# A minibinder against a Desulfitobacterium amidase

The target was an N-acetylmuramoyl-L-alanine amidase from Desulfitobacterium.

Target sequence: MPKNMPKIEWVGTPNHRAGRNGRKPLAIVDHITAGSYPGCLSWMQNPASQASTHYLVLRDGRILQLVKDEDTAWHAGAVNKPSWSLYDGSNPNAYTLGIEHEGTDGELTGAQYQSTLWLHKQLMARYPVITVDDQRIIGHYRIDSVNRPNCPGPKFPWAQLFKDLKGENDMLDNLVIYADGDTGAALILSQKLGCPMVHKGSADKYQAAKKHWVGVQGTNDAGNIYYAGANRAETARKALE

Starting minibinder: MISEEKIRKLARELNTTFKPGELAKNPLILKILREGDKISREELRRMIEREKNPRIREFLLEFFFK

Folding the sequences together gives this model.
């Protein structure tokens, strides 16, 4: 699957805060830009705007990253009559990941949908607390129903997105499964094999003919290959063989 | 003259009311955010009254002149 694997392009923005004040991402918030690229990106890179997002998914399927996952982006805006049960009274920017989608009414192009589906899966693999449920993957309107009643828009493909995130019955040819701290080796192996990778906490959500366990001890068999050394360097060496 | 504090408040309220795509490339918004501390109140009113986007015009009149 090498030619169809999405690539995240780092573009950056001054509009962020390092760290998350000790918080971790608990949910993904989906947004619509209500305008086209490059203007929507330029706004979020303008230091005077005080607005940003972690990711921007363009209509052609490109994924741009503006803020690191571990840092705070400025995407959640005001909290007004929220319908989000995980809101705890503090600033939602500190515990959410923002994904902006280039568009107007929430309808996504095919390329855009495949990219945002892939991106959601990657973020959920990195942050396993973000499961497929309507309190962990939300629209901006769940935080601000007063000023953002139409974000990410009436045509945003919620039903299809949740269906596809719950997984399909299709069996993957290969799946890379990584332990904490072994994401680098896992990424290289997943690219070499042309297959998805997931954190071990999410591995049971997938079916694959061959599972490649990076940083996990085990005995190889027809469906499971284990790449584990005494340390991360040795695990990486085994994964690269 | 628009204070730096008022300009920062403007940016926050703009982001509450409008999406990035609605604000991107609007010359008046960009000028106010960049140079608002150098614009007289009389000049600002004239600039806002000439703004062709009625939602932006009405928002700015309310923000600056209510």
């Amino acid at each position: 699957m090498p030619k169809n694997m999405p690539k995240i392009e780092w573009v950056g923005t001054p509009n962020h805060r390092a760290g998350r004040n000790g918080r971790k991402p608990l949910a993904i918030v989906d947004h619509i830009t209500a305008g086209s690229y490059p203007g929507c990106l330029s706004w979020m890179q303008n230091p005077a705007s005080q607005a940003s997002t972690h990711y921007l998914v363009l209509r052609d399927g490109r994924i741009l990253q503006l803020v690191k996952d571990e840092d705070t982006a400025w995407h959640a805006g005001a909290v007004n009559k929220p319908s989000w049960s995980l809101y705890d009274g503090s600033n939602p920017n500190a515990y959410t990941l923002g994904i902006e989608h280039e568009g107007t009414d929430g309808e996504l192009t095919g390329a855009q949908y495949q990219s945002t589906l892939w991106l959601h899966k990657q973020l959920m693999a990195r942050y396993p607390v973000i499961t497929v449920d309507d309190q962990r993957i939300i629209g901006h309107y769940r935080i601000d129903s007063v000023n953002r009643p139409n974000c990410p828009g009436p045509k945003f493909p919620w039903a299809q997105l949740f269906k596809d995130l719950k997984g399909e019955n299709d069996m993957l040819d290969n799946l890379v499964i990584y332990a904490d701290g072994d994401t680098g080796a896992a990424l290289i192996l997943s690219q070499k094999l042309g297959c998805p990778m997931v954190h071990k906490g999410s591995a049971d959500k997938y079916q694959a003919a061959k599972k490649h366990w990076v940083g996990v001890q085990g005995t190889n068999d027809a469906g499971n290959i284990y790449y584990a050394g005494a340390n991360r360097a040795e695990t990486a060496r085994k994964a690269l063989e | 003259m628009i204070s730096e504090e008022k300009i920062r408040k403007l940016a926050r309220e703009l982001n509450t009311t409008f999406k990035p795509g609605e604000l991107a490339k609007n010359p008046l918004i960009l000028k106010i955010l960049r140079e608002g501390d150098k614009i007289s109140r009389e000049e600002l009113r004239r600039m806002i009254e000439r703004e062709k986007n009625p939602r932006i015009r009405e928002f700015l009149l309310e923000f600056f002149f209510k």

All structures and binding outcomes here are computational predictions, and none was measured in an assay.

## The first helix and the turn beyond it

The variant changing the binder's arginine 8 to serine behaved in the predictions as a weaker binder than the starting design. The replacement removed a long, positive side chain from the first helix, but neither design could be placed reliably on the target, so no contact explained the loss.

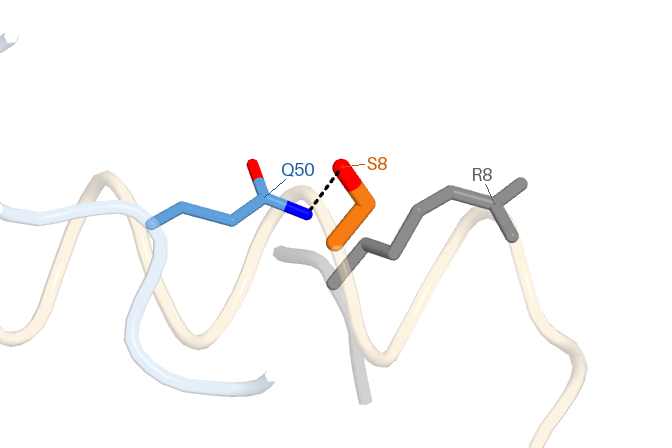
Arginine 8 to serine near target Gln50, with the old side chain gray, the new one orange and target residues blue. Each close-up shows one of several predicted models, with close polar atoms joined by dashes; the description keeps to bonds found in a majority of the models.

With the starting design still the running best, glycine 21 to serine lowered predicted affinity. Placement was again uncertain for both. Glycine allows backbone angles that serine adopts less readily, which may have mattered near the start of the second helix.

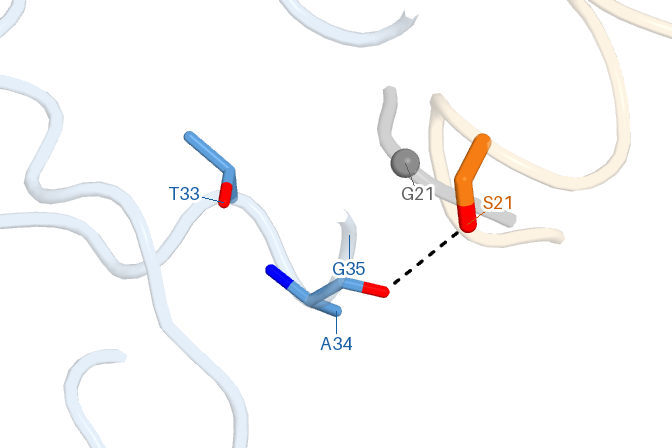
Glycine 21 to serine, with target Thr33, Ala34 and Gly35.

When threonine 17 to valine and aspartate 37 to lysine were applied together, predicted binding went up, and this became the running best. The binder now had a defined position, with Val17, in the first helix, grazing target Arg148 and Lys37, in the third, making no consistent contact. One replacement removed a hydroxyl and the other reversed a charge, but their contributions could not be separated.

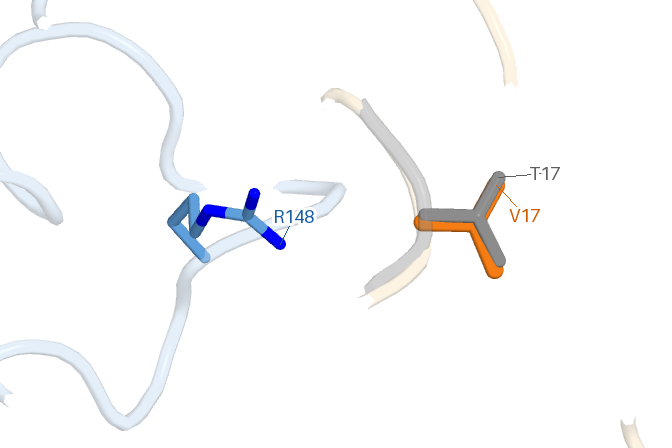
Threonine 17 to valine, with target Arg148.

As a result of changing threonine 16 to isoleucine, a great deal of predicted affinity was lost. Thr16, in the first helix, had rested against target Asn147 and hydrogen-bonded through its backbone to Arg148, whereas the variant had no dependable placement. A larger, wholly nonpolar branched side chain may have suited that polar loop poorly.

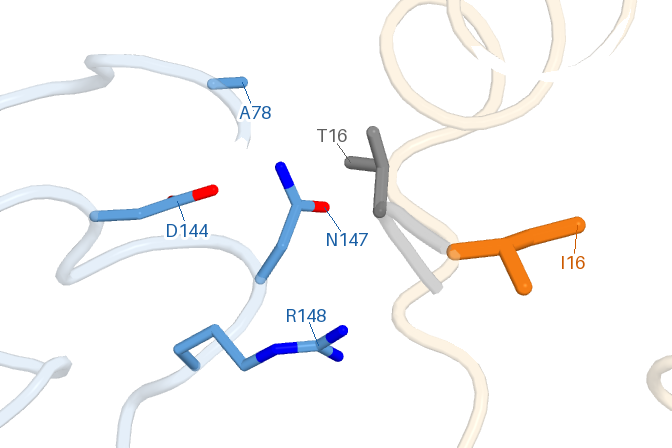
Threonine 16 to isoleucine, laid onto the earlier design's pose, with target Ala78, Asp144, Asn147 and Arg148.

## The outer surface and the edges of the interface

Against the running best, glutamate 62 to lysine came out better in the prediction and was carried forward. Neither side chain, in the fifth helix, kept any contact with the target. The charge reversal may have helped the binder's own fold or its overall electrostatics, but the interface offered no explanation.

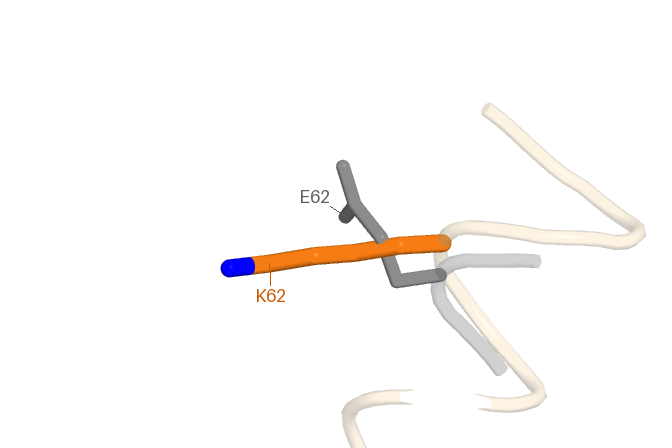
Glutamate 62 to lysine, with no target residue close enough to be drawn.

The variant combining threonine 16 to serine with leucine 33 to tyrosine was predicted to be a badly compromised binder. Thr16 had lain against the target's Asn147–Arg148 loop, and Leu33, in the third helix, against target Trp43 and Ala48. With both replaced, the binder no longer settled convincingly. Either the lost methyl group or the bulky new phenol could have been responsible.

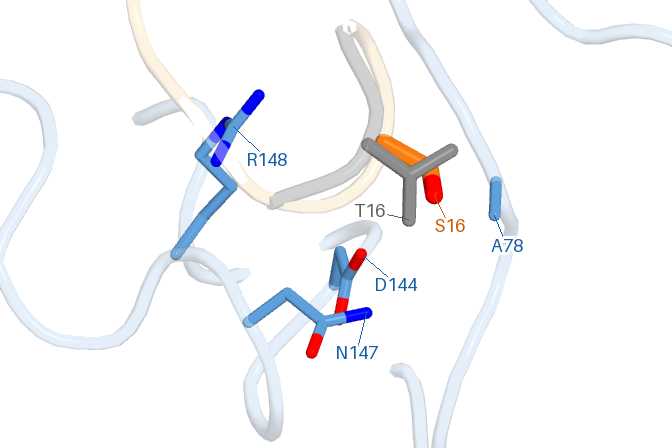
Threonine 16 to serine, with target Ala78, Asp144, Asn147 and Arg148.

With the running best as the baseline, arginine 8 to lysine left predicted affinity about level and was not kept. Both residues hydrogen-bonded to target Gln50 through their backbone, so the bond did not need arginine's side chain. Elsewhere, binder Glu22 gained contact with target Ala34, while binder Ala11 lost contact with Ser49.

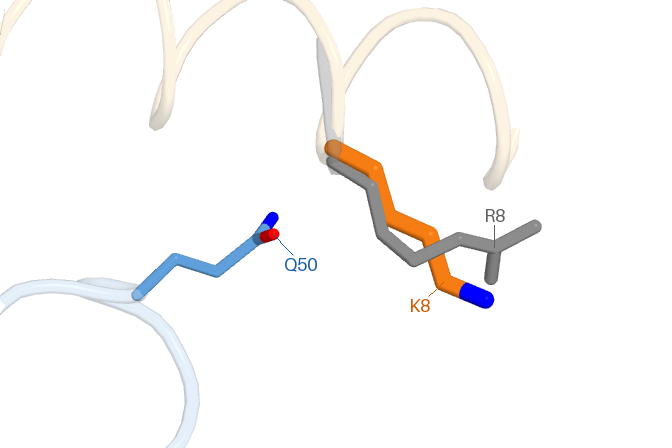
Arginine 8 to lysine, with target Gln50.

## The connecting loop and its neighbors

When lysine 19 to glycine was applied, predicted binding rose sharply, giving a new running best. This loop lysine had looked useful: it formed a salt bridge with target Glu100, hydrogen-bonded to the backbone of Ile32, and lay against Thr33, Ala34 and Arg148. However, it also held its positive charge close to that of Arg148. Glycine only brushed those last residues.

Binder Pro20 now reached target Thr33, Glu22 made a backbone-to-backbone hydrogen bond with Ala34, and Arg12 met Gln50, although Ala11 lost its packing with Gln50 and Thr16 with Asn147. My reading is that shedding the bulk and the repulsion let the second helix seat itself better, which outweighed the salt bridge.

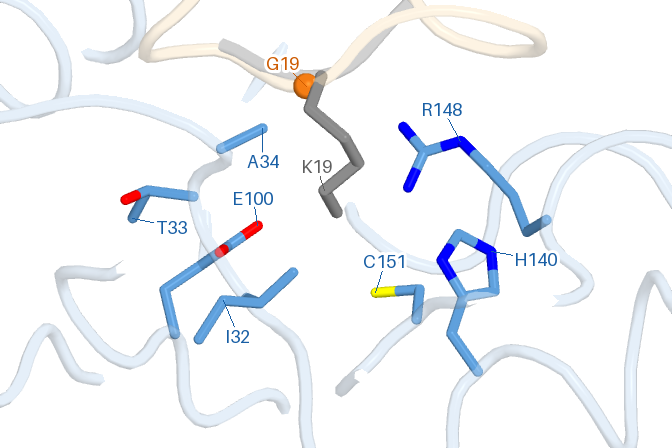
Lysine 19 to glycine, with target residues including Thr33, Ala34, Glu100 and Arg148.

As a result of changing threonine 16 to histidine, predicted affinity was neither gained nor lost, and threonine stayed. By now Thr16 only skimmed target Ala78, Asp144, Asn147 and Arg148. Histidine leaned on Gly77 and Ala78, and binder Asn15 picked up Ala51. Size alone therefore seemed a poor explanation for the isoleucine result, though the surrounding loop had changed since then.

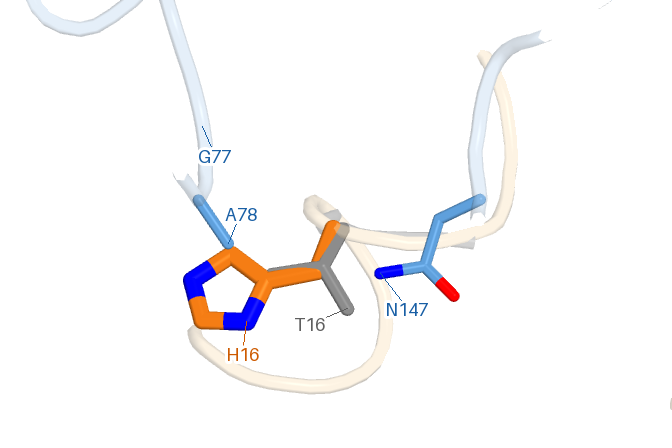
Threonine 16 to histidine, with target Gly77, Ala78 and Asn147.

## The second helix along the target's surface

Compared with the running best, glutamate 22 to glutamine together with leucine 33 to proline was predicted to bind far worse. Glu22 had packed and paired its backbone with target Ala34, and Leu33 had covered Trp43 and Ala48, but the variant could not be positioned with confidence. Proline within a helix is an obvious suspect, although the loss of glutamate's charge was not tested separately.

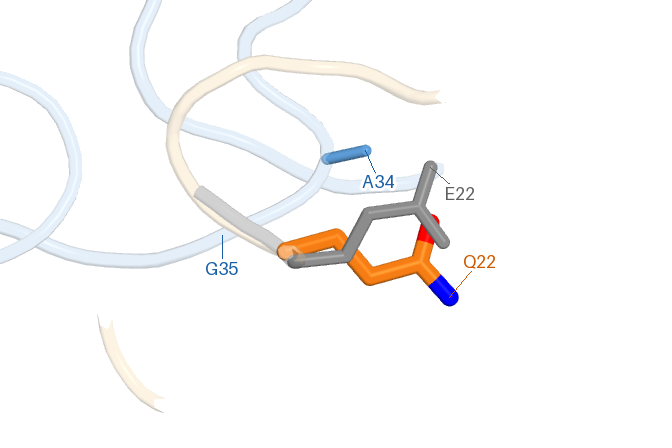
Glutamate 22 to glutamine, with target Ala34 and Gly35.

The variant changing leucine 23 to glycine behaved as a much poorer binder in the predictions. Leu23 had sat against target Trp43, and without it no reliable binding arrangement emerged. Glycine offers no side chain to cover an indole ring and also favors helices less, so both packing and local structure probably suffered.

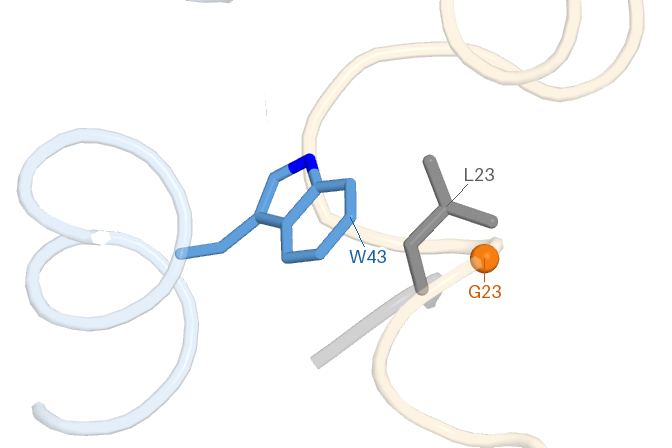
Leucine 23 to glycine, with target Trp43.

Relative to the running best, glutamate 22 to tryptophan lowered predicted affinity steeply. The backbone pairing and packing with target Ala34 gave way to an uncertain placement. Tryptophan could in principle make the same backbone bond, so I suspect that its bulk, or the missing negative charge, disturbed this close approach.

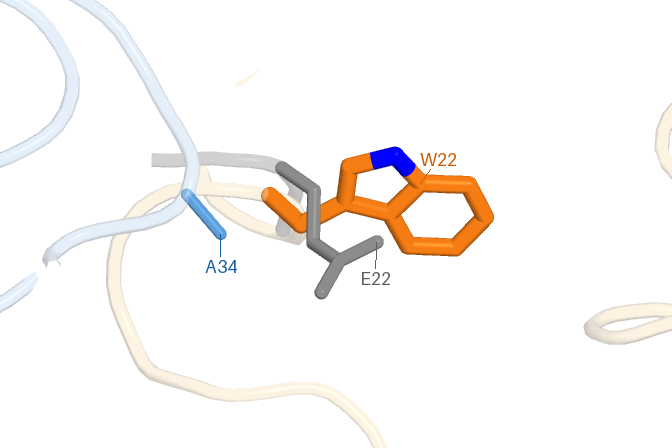
Glutamate 22 to tryptophan, with target Ala34.

When proline 20 to tyrosine was applied, predicted binding dropped a long way. Pro20 had nestled among target Thr33, Trp43, Met44 and Glu100. Tyrosine kept the last three, reached Ala51 and paired its backbone with Thr33, while binder Thr16 regained Asn147 and Glu22 lost its packing with Ala34. These contacts did not account for so large a fall. Proline's compact, rigid ring may have been needed to set up the start of the helix.

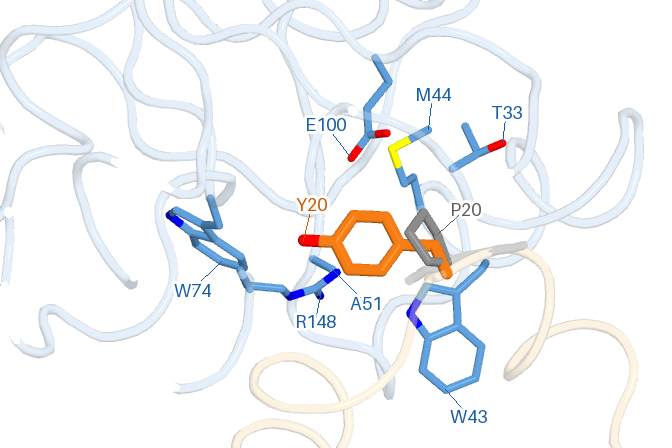
Proline 20 to tyrosine, with target residues including Thr33, Trp43, Met44, Ala51 and Glu100.

## The rim near target Gln50

As a result of pairing lysine 6 to arginine with arginine 8 to lysine, predicted affinity hardly moved, and the running best stood. Both replacements preserved positive charge in the first helix. Position 6 stayed clear of the target, position 8 went from a backbone hydrogen bond with target Gln50 to a glancing contact, and binder Thr16 regained Asn147.

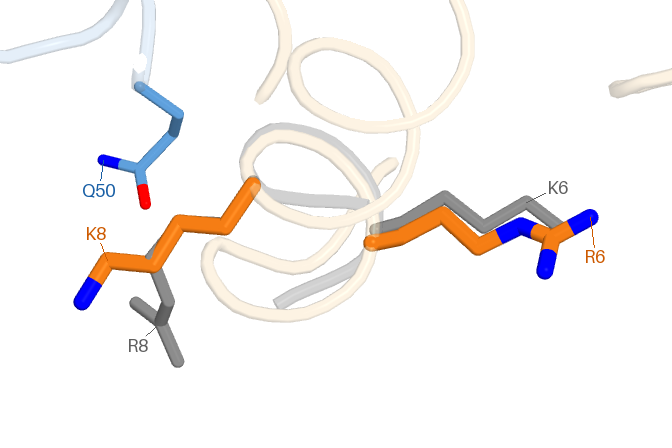
Lysine 6 to arginine and arginine 8 to lysine, with target Gln50.

Tried alone on this running best, arginine 8 to lysine was predicted to be equivalent and was again left out. Lysine retained the backbone bond to target Gln50 and also rested against it. Given the earlier loss with serine, the position may prefer a long, positive, helix-friendly residue without caring which one.

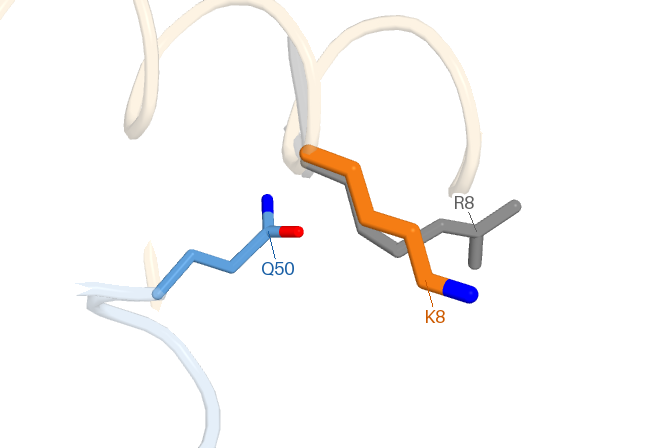
Arginine 8 to lysine, with target Gln50.

## The patch around target Trp43

The variant changing leucine 33 to methionine was modelled as a binder on a par with the running best, and leucine was retained. Methionine covered the same target residues, Trp43 and Ala48, as might be expected of a flexible hydrophobic side chain of similar size. A new hydrogen bond from binder Arg12 to target Gln50 brought no evident benefit.

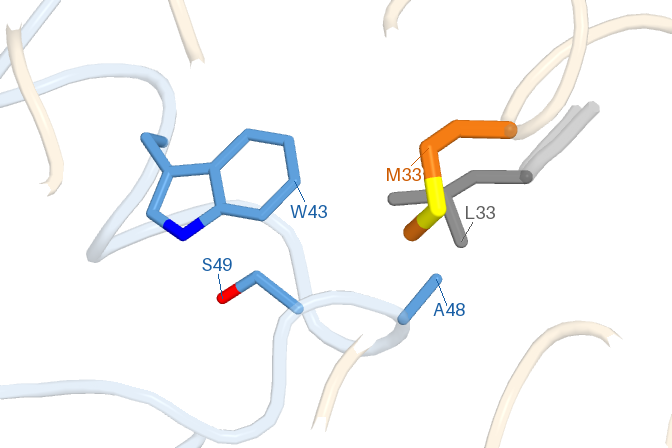
Leucine 33 to methionine, with target Trp43, Ala48 and Ser49.

With the running best as the baseline, leucine 23 to arginine plus leucine 33 to phenylalanine greatly lowered predicted affinity. Both new residues still touched target Trp43, and Phe33 still met Ala48. Binder Asn15, however, lost its hydrogen bond to Trp43 and gained one to the backbone of Gln50, while Thr16 regained Asn147. A charge or a rigid ring may have distorted the packing around the indole, but neither replacement could be singled out.

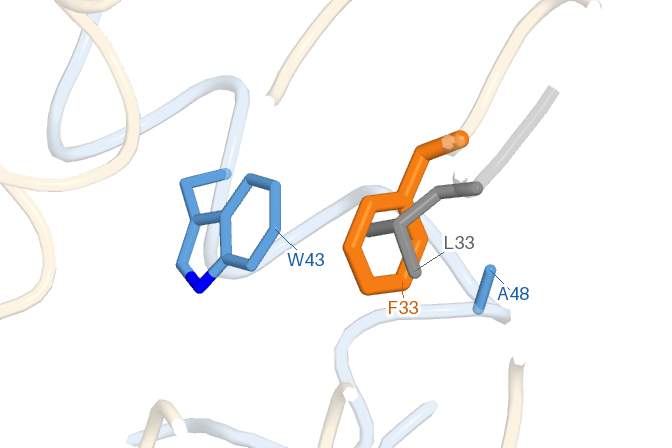
Leucine 33 to phenylalanine, with target Trp43 and Ala48.

## What the target wants from a binder

The best design overall carried threonine 17 to valine, lysine 19 to glycine, aspartate 37 to lysine and glutamate 62 to lysine. It was predicted to bind far better than the start, with a confidently modelled interface.

Final sequence: MISEEKIRKLARELNTVFGPGELAKNPLILKILREGKKISREELRRMIEREKNPRIREFLLKFFFK

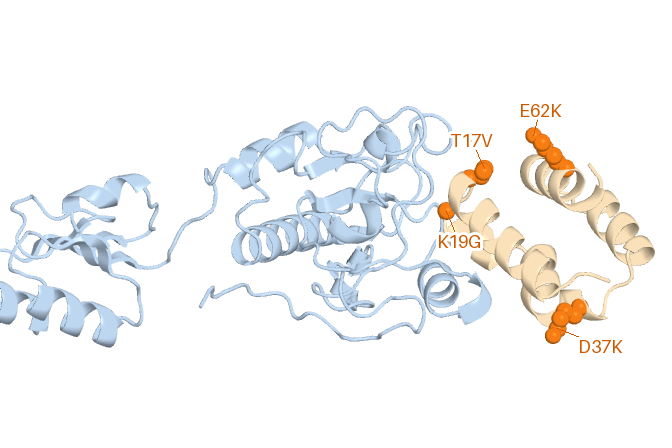
The whole final complex, with the target pale blue, the binder pale orange and side chains that differ from the start as orange spheres.

The predictions favored a hydrophobic, largely aliphatic surface around target Trp43, supplied by binder Pro20, Leu23, Ile29, Leu30 and Leu33, with methionine acceptable at 33. Binder Asn15, never varied, added hydrogen bonds to target Trp43, Ser49 and Arg148. At the rim, binder Arg8, Ala11 and Arg12 met target Ser49 and Gln50, and lysine served equally well at 8.

They also favored a close backbone approach to target Thr33 and Ala34, with glycine at binder positions 19 and 21, proline at 20 and glutamate at 22. Position 16 accepted threonine or histidine, both polar.

The predictions argued against lysine at 19 beside target Arg148, large aromatics at 20 or 22, glycine at 23, isoleucine at 16 and, in the starting design, serine at 8 or 21. Arginine at 23 and aromatics or proline at 33 also look risky, though each appeared only alongside another replacement.